Biochemist: The binder covers a patch of exposed strands and neighbouring helices on the HicA toxin of an Alphaproteobacteria toxin-antitoxin system. It is an 87-residue minibinder.

The target sequence is: MEKEAKTDAELEDMILQRLLIGGVFVSVRRDEILGWRPMVVTAPKHTRNAQELADKIAAELRKKFTLKD

The starting binder is: SEKEEFLEIIRAAIKALRKNGIIKSENVIEQAEESVEKLEEKEDEYVEDEDGDEYPLNEAAPFKDGNKTWYLFPEPSGSVIKIIVEN

Here is the predicted structure of the unmutated complex.
Amino acid sequence: MEKEAKTDAELEDMILQRLLIGGVFVSVRRDEILGWRPMVVTAPKHTRNAQELADKIAAELRKKFTLKD
Amino acid sequence: SEKEEFLEIIRAAIKALRKNGIIKSENVIEQAEESVEKLEEKEDEYVEDEDGDEYPLNEAAPFKDGNKTWYLFPEPSGSVIKIIVEN
Repeated sequence: MEKEAKTDAELEDMILQRLLIGGVFVSVRRDEILGWRPMVVTAPKHTRNAQELADKIAAELRKKFTLKD
Repeated sequence: SEKEEFLEIIRAAIKALRKNGIIKSENVIEQAEESVEKLEEKEDEYVEDEDGDEYPLNEAAPFKDGNKTWYLFPEPSGSVIKIIVEN
């Protein structure tokens, strides 16, 4: 099964678009186990929910996309 | 090292903020790197969020952009908390 390679910026935009939380930002980083993973930057009141949601979104995107080298 | 891993996380967070046009200053990464060199000097110093919760400055990489000071706190979960204070 072939996956499409995406840049970190592209994956970050896809995740940010789906989060729908104001004041939240995303950095996509290489992960040894998952291949890639989002890191959420957010105000304290959103942190616990935002990272958990970003990880769920990333799990779906990882079915179709790898992080470009 | 722990310091270099901390800096990698901070740089990634700043990159995300810059990409989205939130941070405008060009020397923000240099400021954050200098702040990390002084972390142990900030024992017993804190910043408060909007709800009054306190975050220790010796775990932060502060930097200034315009009339605002940003404090970034990496968390064990892998996320980064941001607190912004205006002057």

How do the two meet?

Structural biologist: The binder's first helix lies across the target's F25, S27 and V41, with salt bridges at the margins, while its fifth strand pairs with the target backbone at V40 and T42. All structures here are computed, and each change in binding reflects a prediction model's assessment of the interface rather than a measurement.

Biochemist: The first step is E8Q, in the binder's first helix. What happens?

Structural biologist: Predicted affinity is essentially unchanged. E8 forms a salt bridge with target R29, which the neutral glutamine only grazes, so that charge pair seems dispensable. The starting design remains the running best.

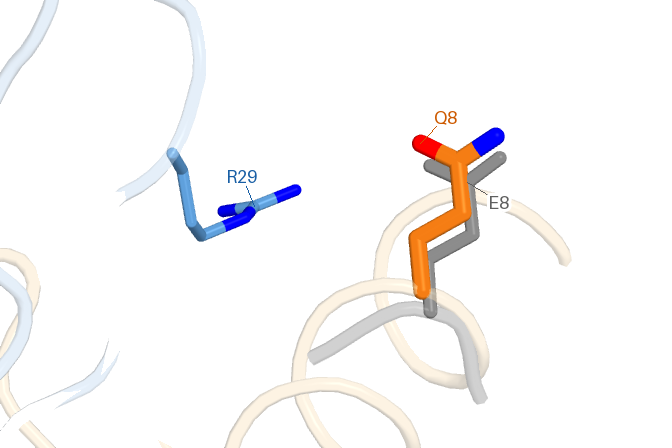
E8Q beside target R29, with the old side chain in gray, the new one in orange and target residues in blue. Here and below, any dashes link polar atoms that lie close in one sampled model; the description keeps to bonds found in a majority of the models.

Biochemist: What about E8T together with S77R, in a binder loop?

Structural biologist: Again the modelled interaction holds about level, so neither mutation is kept. Threonine also gives up the bridge to target R29. R77 preserves serine's hydrogen bond to the backbone of target R37, but brings its positive charge near target R48.

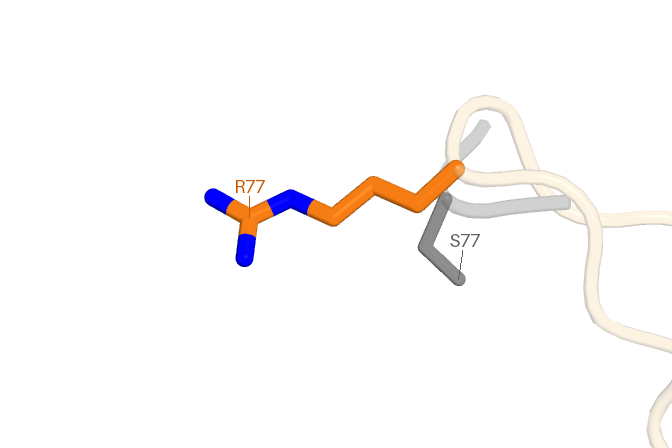
S77R, with no target residue near enough to be drawn.

Biochemist: And A13V, in the first helix?

Structural biologist: That is expected to reduce affinity sharply. Binder A13 lightly contacts target M39 and V41, whereas with valine the model cannot place the binder reliably. I infer that there is too little room for a branched side chain, though no dependable structure shows it.

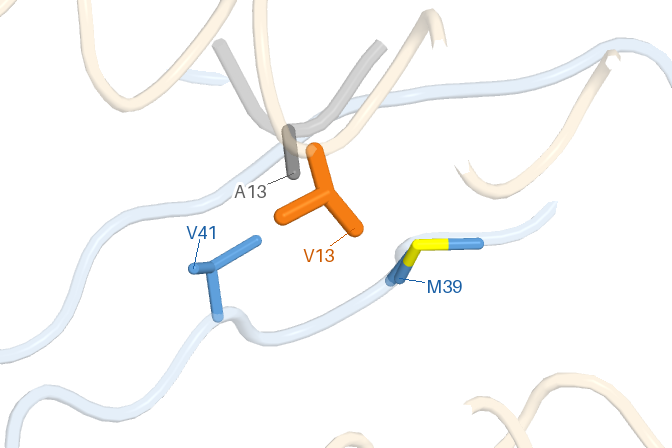
A13V with target M39 and V41.

Biochemist: How does the binder fare with I22L in a loop and I81V in the fifth strand?

Structural biologist: The modelled interaction gets stronger, and this becomes the running best. L22 rests against target F25, as isoleucine does. The bigger change is at 81: isoleucine lies against target P44, but valine sits on M39 and V41 and makes backbone hydrogen bonds with V40 and T42. That was binder V80's job, so the strand appears to slide by one residue. Binder S79 gains hydrogen bonds to target V40 and Q51, and binder A13 settles against V41, while a few contacts, including binder S77's, are lost. The two mutations arrive together, so neither can take sole credit.

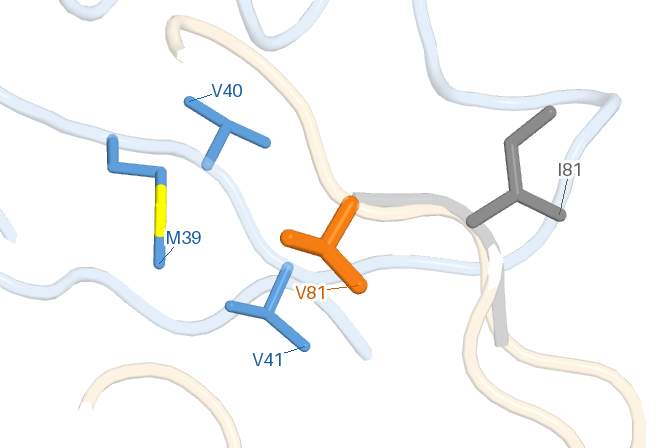
I81V with target M39, V40 and V41, the old binder laid onto the new pose.

Biochemist: With those in place, what does V80A do?

Structural biologist: It is expected to enhance affinity, and it joins I22L and I81V in the running best. In the shifted strand, binder V80 presses against target T47 and Q51, which alanine only brushes. Meanwhile binder S79 gains packing with Q51, and binder K82 with T47. Trimming the side chain probably lets the strand sit more snugly.

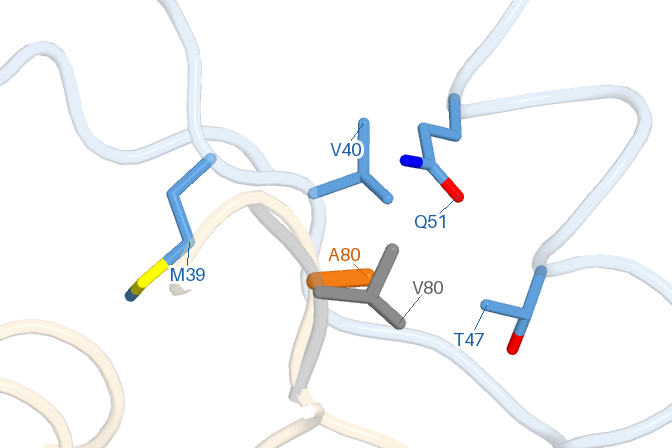
V80A among target M39, V40, T47 and Q51.

Biochemist: Next come L17V and K19I, both in the first helix.

Structural biologist: This variant is expected to be a much weaker binder. L17 spans target F25 and V41, but the shorter valine reaches only F25. K19 forms salt bridges with target E12 and D13 and a hydrogen bond to the backbone of A9, none of which isoleucine can supply. Binder S79 loses its bonds too. Either mutation could be responsible.

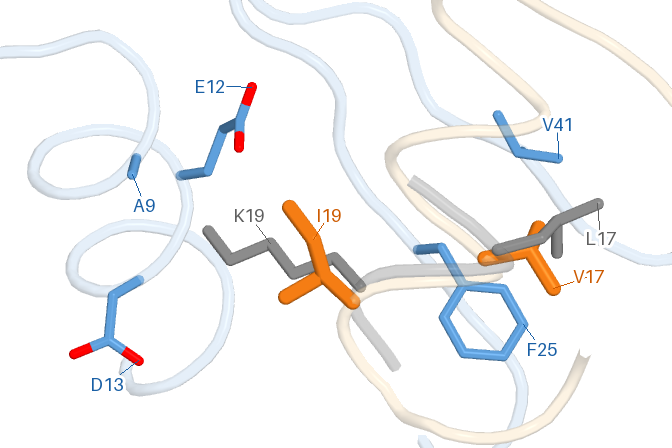
L17V and K19I with target A9, E12, D13, F25 and V41.

Biochemist: Suppose K19Q is paired with K82L in the fifth strand?

Structural biologist: The modelled interaction gets far weaker. Glutamine stays polar but lacks lysine's charge, and it only skims target D8 and E12. L82 trades lysine's contacts with target P44 and T47 for a backbone bond to T42, hinting that the strand slips back. Binder A13 and L17 also lose target V41, and new helix contacts elsewhere do not appear to compensate.

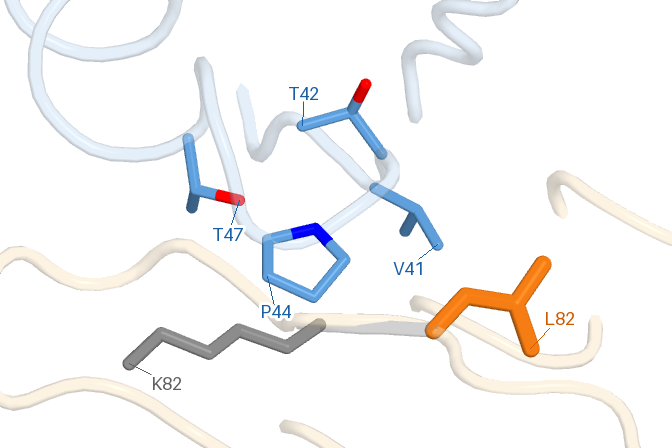
K82L with target V41, T42, P44 and T47.

Biochemist: What comes of D49R, in the binder's first strand?

Structural biologist: A large drop in affinity is predicted. Arginine lies against target P44, which aspartate hardly reaches, so the contacts don't explain it. One possibility is that the reversed charge is unwelcome near target K45.

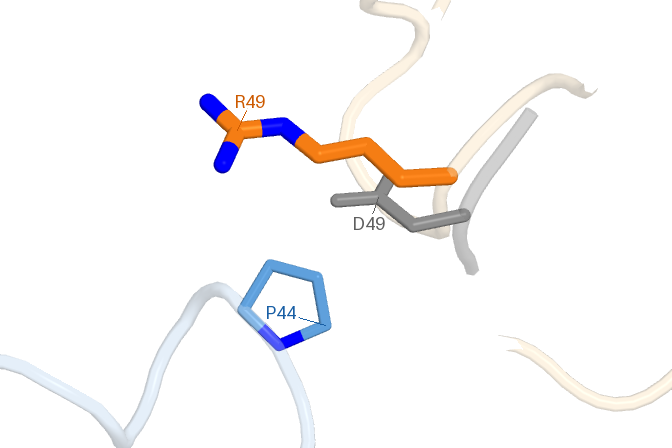
D49R beside target P44.

Biochemist: And the loop mutation D51A combined with V81A?

Structural biologist: Together they are expected to reduce affinity greatly. A81 keeps the backbone bonds to target V40 and T42 but loses valine's hydrophobic contact with M39 and V41. Binder D51's faint contact with target K45 disappears, as does binder E50's salt bridge to that lysine. Lost hydrophobic packing is a plausible cause, though this pair doesn't isolate it.

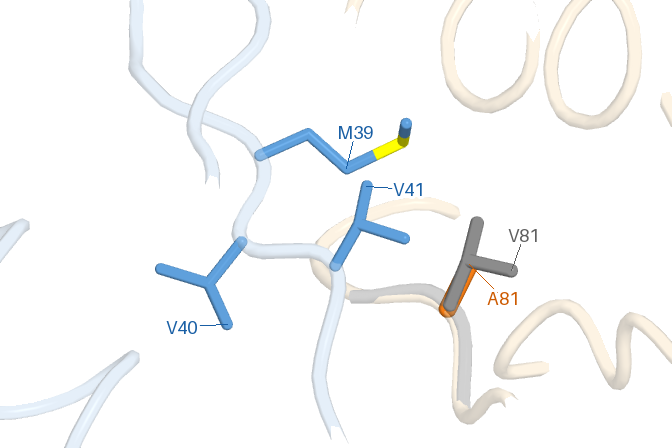
V81A with target M39, V40 and V41.

Biochemist: How about Y55F, in the second strand, with V81G?

Structural biologist: The prediction is for much weaker binding. F55 meets target P44 just as tyrosine does. G81, however, loses both valine's packing and its backbone bonds, ending up loosely near target T42 to T47, and binder A13 and L17 come off V41. Glycine is flexible and a poor strand former, which makes it the likelier cause.

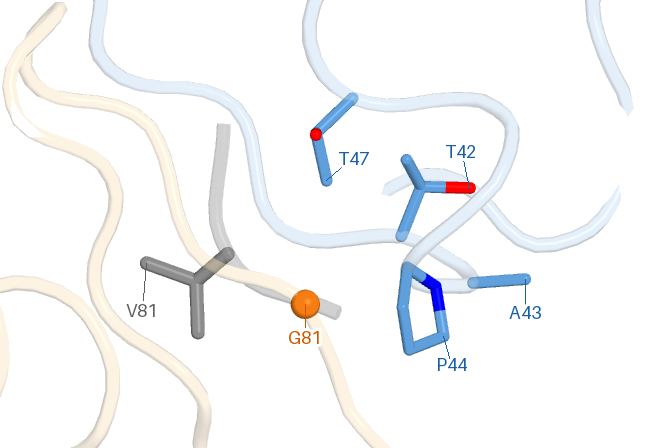
V81G with target T42, A43, P44 and T47, the old binder laid onto the new pose.

Biochemist: The next step introduces A16M in the first helix and K82Y.

Structural biologist: That design is expected to be a far weaker binder. A16 just grazes target V26 and S27, while methionine presses on both, plus E12 and F25. Y82 leaves target P44 and T47 for F25, V41, T42 and A43. Binder A80 takes up backbone pairing with V40, suggesting that the strand slides back, and the salt bridges from binder K19 to target D13 and binder E50 to target K45 break. The added bulk may be rearranging the interface.

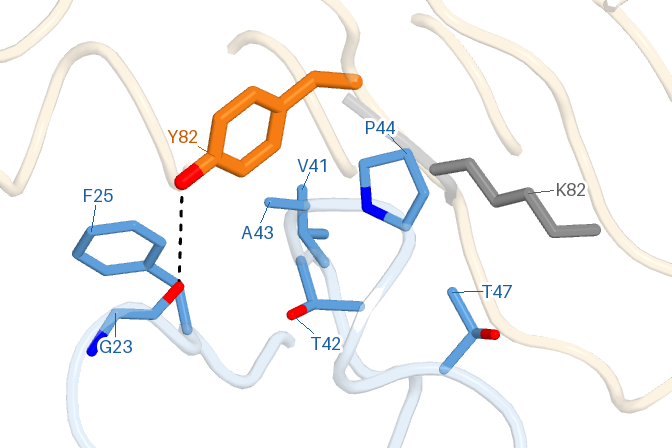
K82Y with target residues including F25, V41, T42, P44 and T47.

Biochemist: What is the effect of L22R with I84T, in the fifth strand?

Structural biologist: The modelled interaction gets weaker. Arginine still lies against target F25, though it brings a charge to a hydrophobic spot. Threonine gives up isoleucine's contact with target P44 and finds no lasting replacement. Both mutations remove nonpolar character, and either may matter.

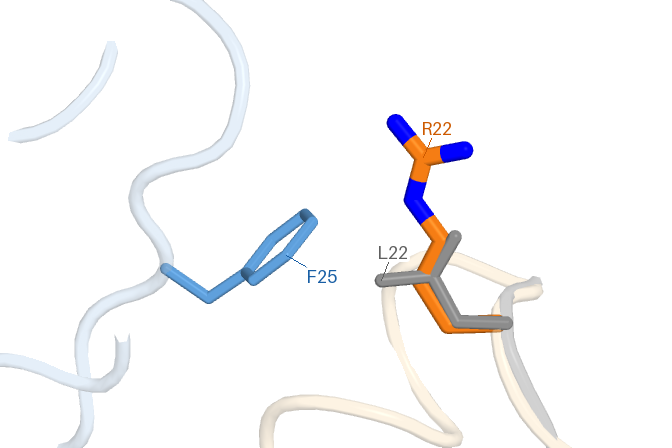
L22R beside target F25.

Biochemist: And A16H with I83V, also in that strand?

Structural biologist: Predicted affinity falls steeply. V83 retains isoleucine's backbone bond and packing with target T42, and adds V41. Histidine reaches target F25 and S27, while binder K19 loses its bridge to target D13, as it does in the methionine variant. That points toward crowding at 16, without clearing I83V.

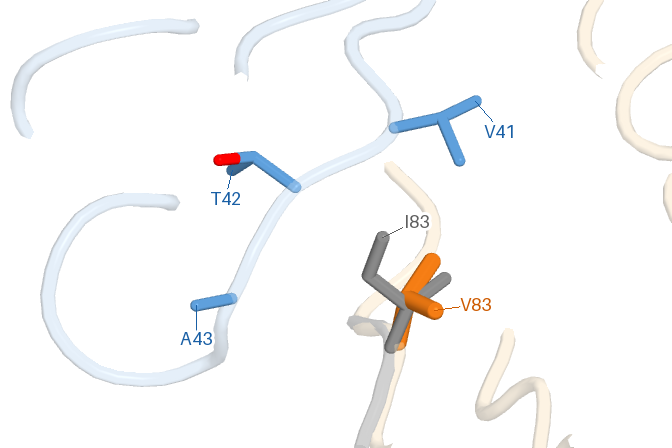
I83V with target V41, T42 and A43.

Biochemist: What does S77T do on its own?

Structural biologist: It makes no appreciable difference to the modelled interaction. In the running best, binder S77 is only marginally in contact with target R37, and threonine has no consistent partner. This loop position seems to contribute little, and serine stays.

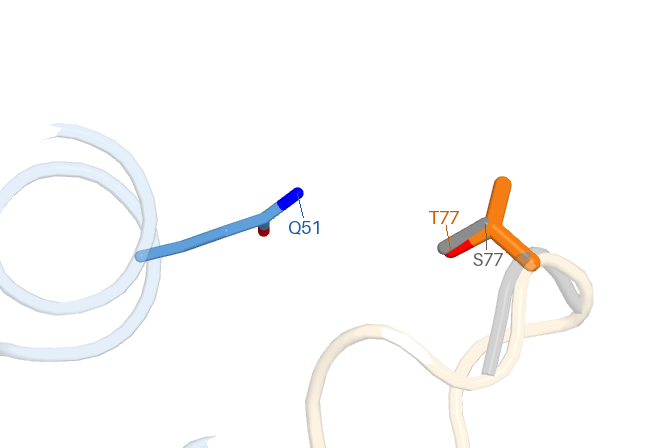
S77T with target Q51.

Biochemist: How does A80K turn out?

Structural biologist: It is expected to weaken binding substantially. Like alanine, lysine makes only glancing contact with target M39, V40 and Q51, and binder S79 loses its packing against Q51. Since alanine is favored over both valine and lysine, I infer that this position suits a small side chain.

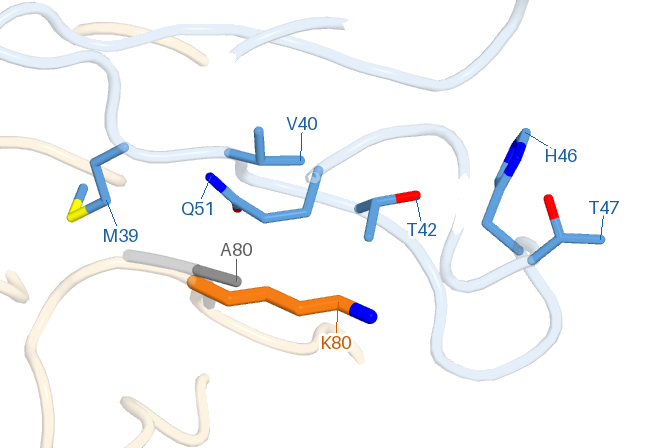
A80K among target M39, V40, T42, H46, T47 and Q51.

Biochemist: What about A16E alone?

Structural biologist: The modelled interaction becomes much weaker. Glutamate sits more firmly on target V26 than alanine does, but puts its negative charge beside target E12. Binder E8's salt bridge and S79's hydrogen bonds are lost as well. Repulsion may contribute, yet the methionine and histidine variants also fare poorly, so size could be the shared problem.

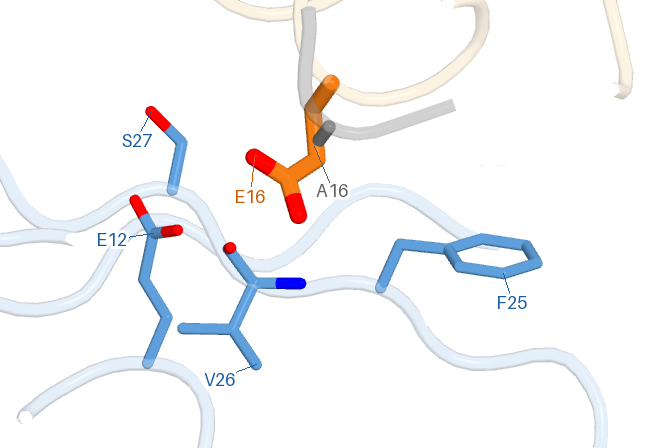
A16E with target E12, F25, V26 and S27.

Biochemist: L22I and V81I restore two starting residues while keeping A80. What follows?

Structural biologist: A considerably weaker binder is predicted. I22 still contacts target F25, and I81 keeps valine's packing on M39 and V41 and its backbone bonds. The visible loss is binder S79's hydrogen bonds to target V40 and Q51. The larger isoleucine at 81 may nudge the strand, but the contacts only partly explain the drop and don't separate the two mutations.

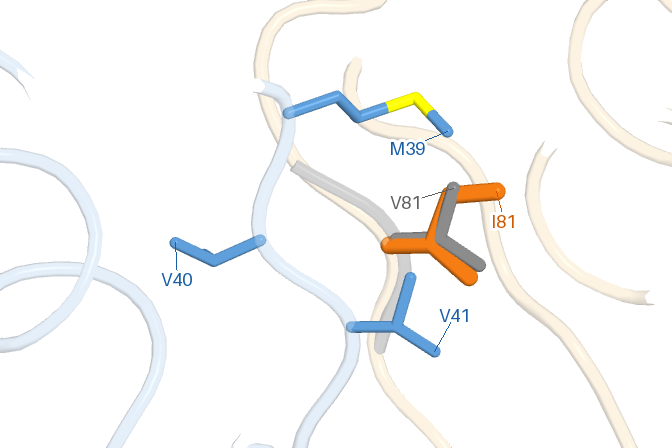
V81I with target M39, V40 and V41.

Biochemist: And I9S in the first helix, with E75Y in a loop?

Structural biologist: These are expected to lower affinity a great deal. Serine exchanges isoleucine's hydrophobic contact with target M39 for a hydrogen bond to R29. Tyrosine leans on target T47, which glutamate scarcely reaches. Binder E8's salt bridge and S79's hydrogen bonds vanish. Uncovering M39 may be costly, though the tyrosine could also disturb the strand.

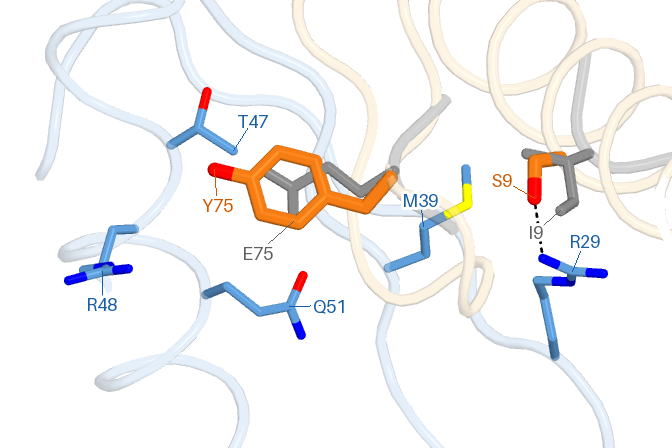
I9S and E75Y with target R29, M39, T47, R48 and Q51.

Biochemist: What happens with D49H and Y55F?

Structural biologist: The modelled interaction weakens. Histidine makes fuller contact with target P44 than aspartate, and phenylalanine keeps tyrosine's contact there, yet binder S79 loses its hydrogen bonds to target V40 and Q51. As with D49R, a negative charge is removed, which might matter, but Y55F cannot be ruled out.

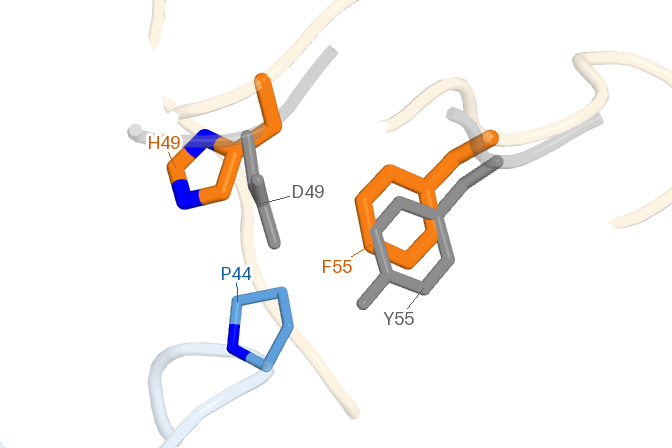
Y55F and D49H around target P44.

Biochemist: So which design comes out best overall?

Structural biologist: The one from step five, carrying I22L, V80A and I81V. It is expected to be a much stronger binder than the starting design, and its interface is predicted with confidence.

Its sequence is: SEKEEFLEIIRAAIKALRKNGLIKSENVIEQAEESVEKLEEKEDEYVEDEDGDEYPLNEAAPFKDGNKTWYLFPEPSGSAVKIIVEN

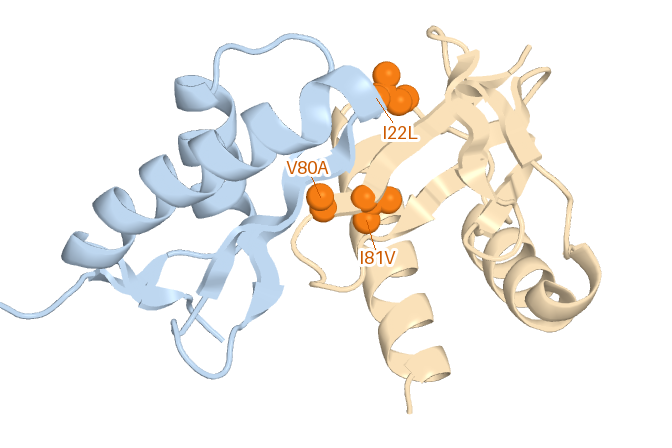
The whole final complex, with the target in pale blue, the binder in pale orange and side chains that differ from the start as orange spheres.

Biochemist: What does this target want from a binder?

Structural biologist: The predictions favor a strand that pairs with the backbone of target V40 and T42 through binder S79, V81 and I83, with valine at 81 covering M39 and V41 and a small residue at 80. They favor nonpolar side chains at binder 9, 17 and 22 over target M39, V41 and F25, with alanines at 13 and 16 where the helix comes close. Around that core, binder K19 meets the acidic target E12 and D13, binder E50 pairs with target K45, and binder Y55, K82 and I84 surround target P44. Several of these preferences rest on paired mutations and are less certain.

Binder positions 8 and 77 look tolerant. The predictions argue against extra bulk at 13, 16 or 80, arginine in place of D49, and probably shrinking V81 or removing K19's charge. Above all, they disfavor gaining a local contact at the expense of the strand pairing.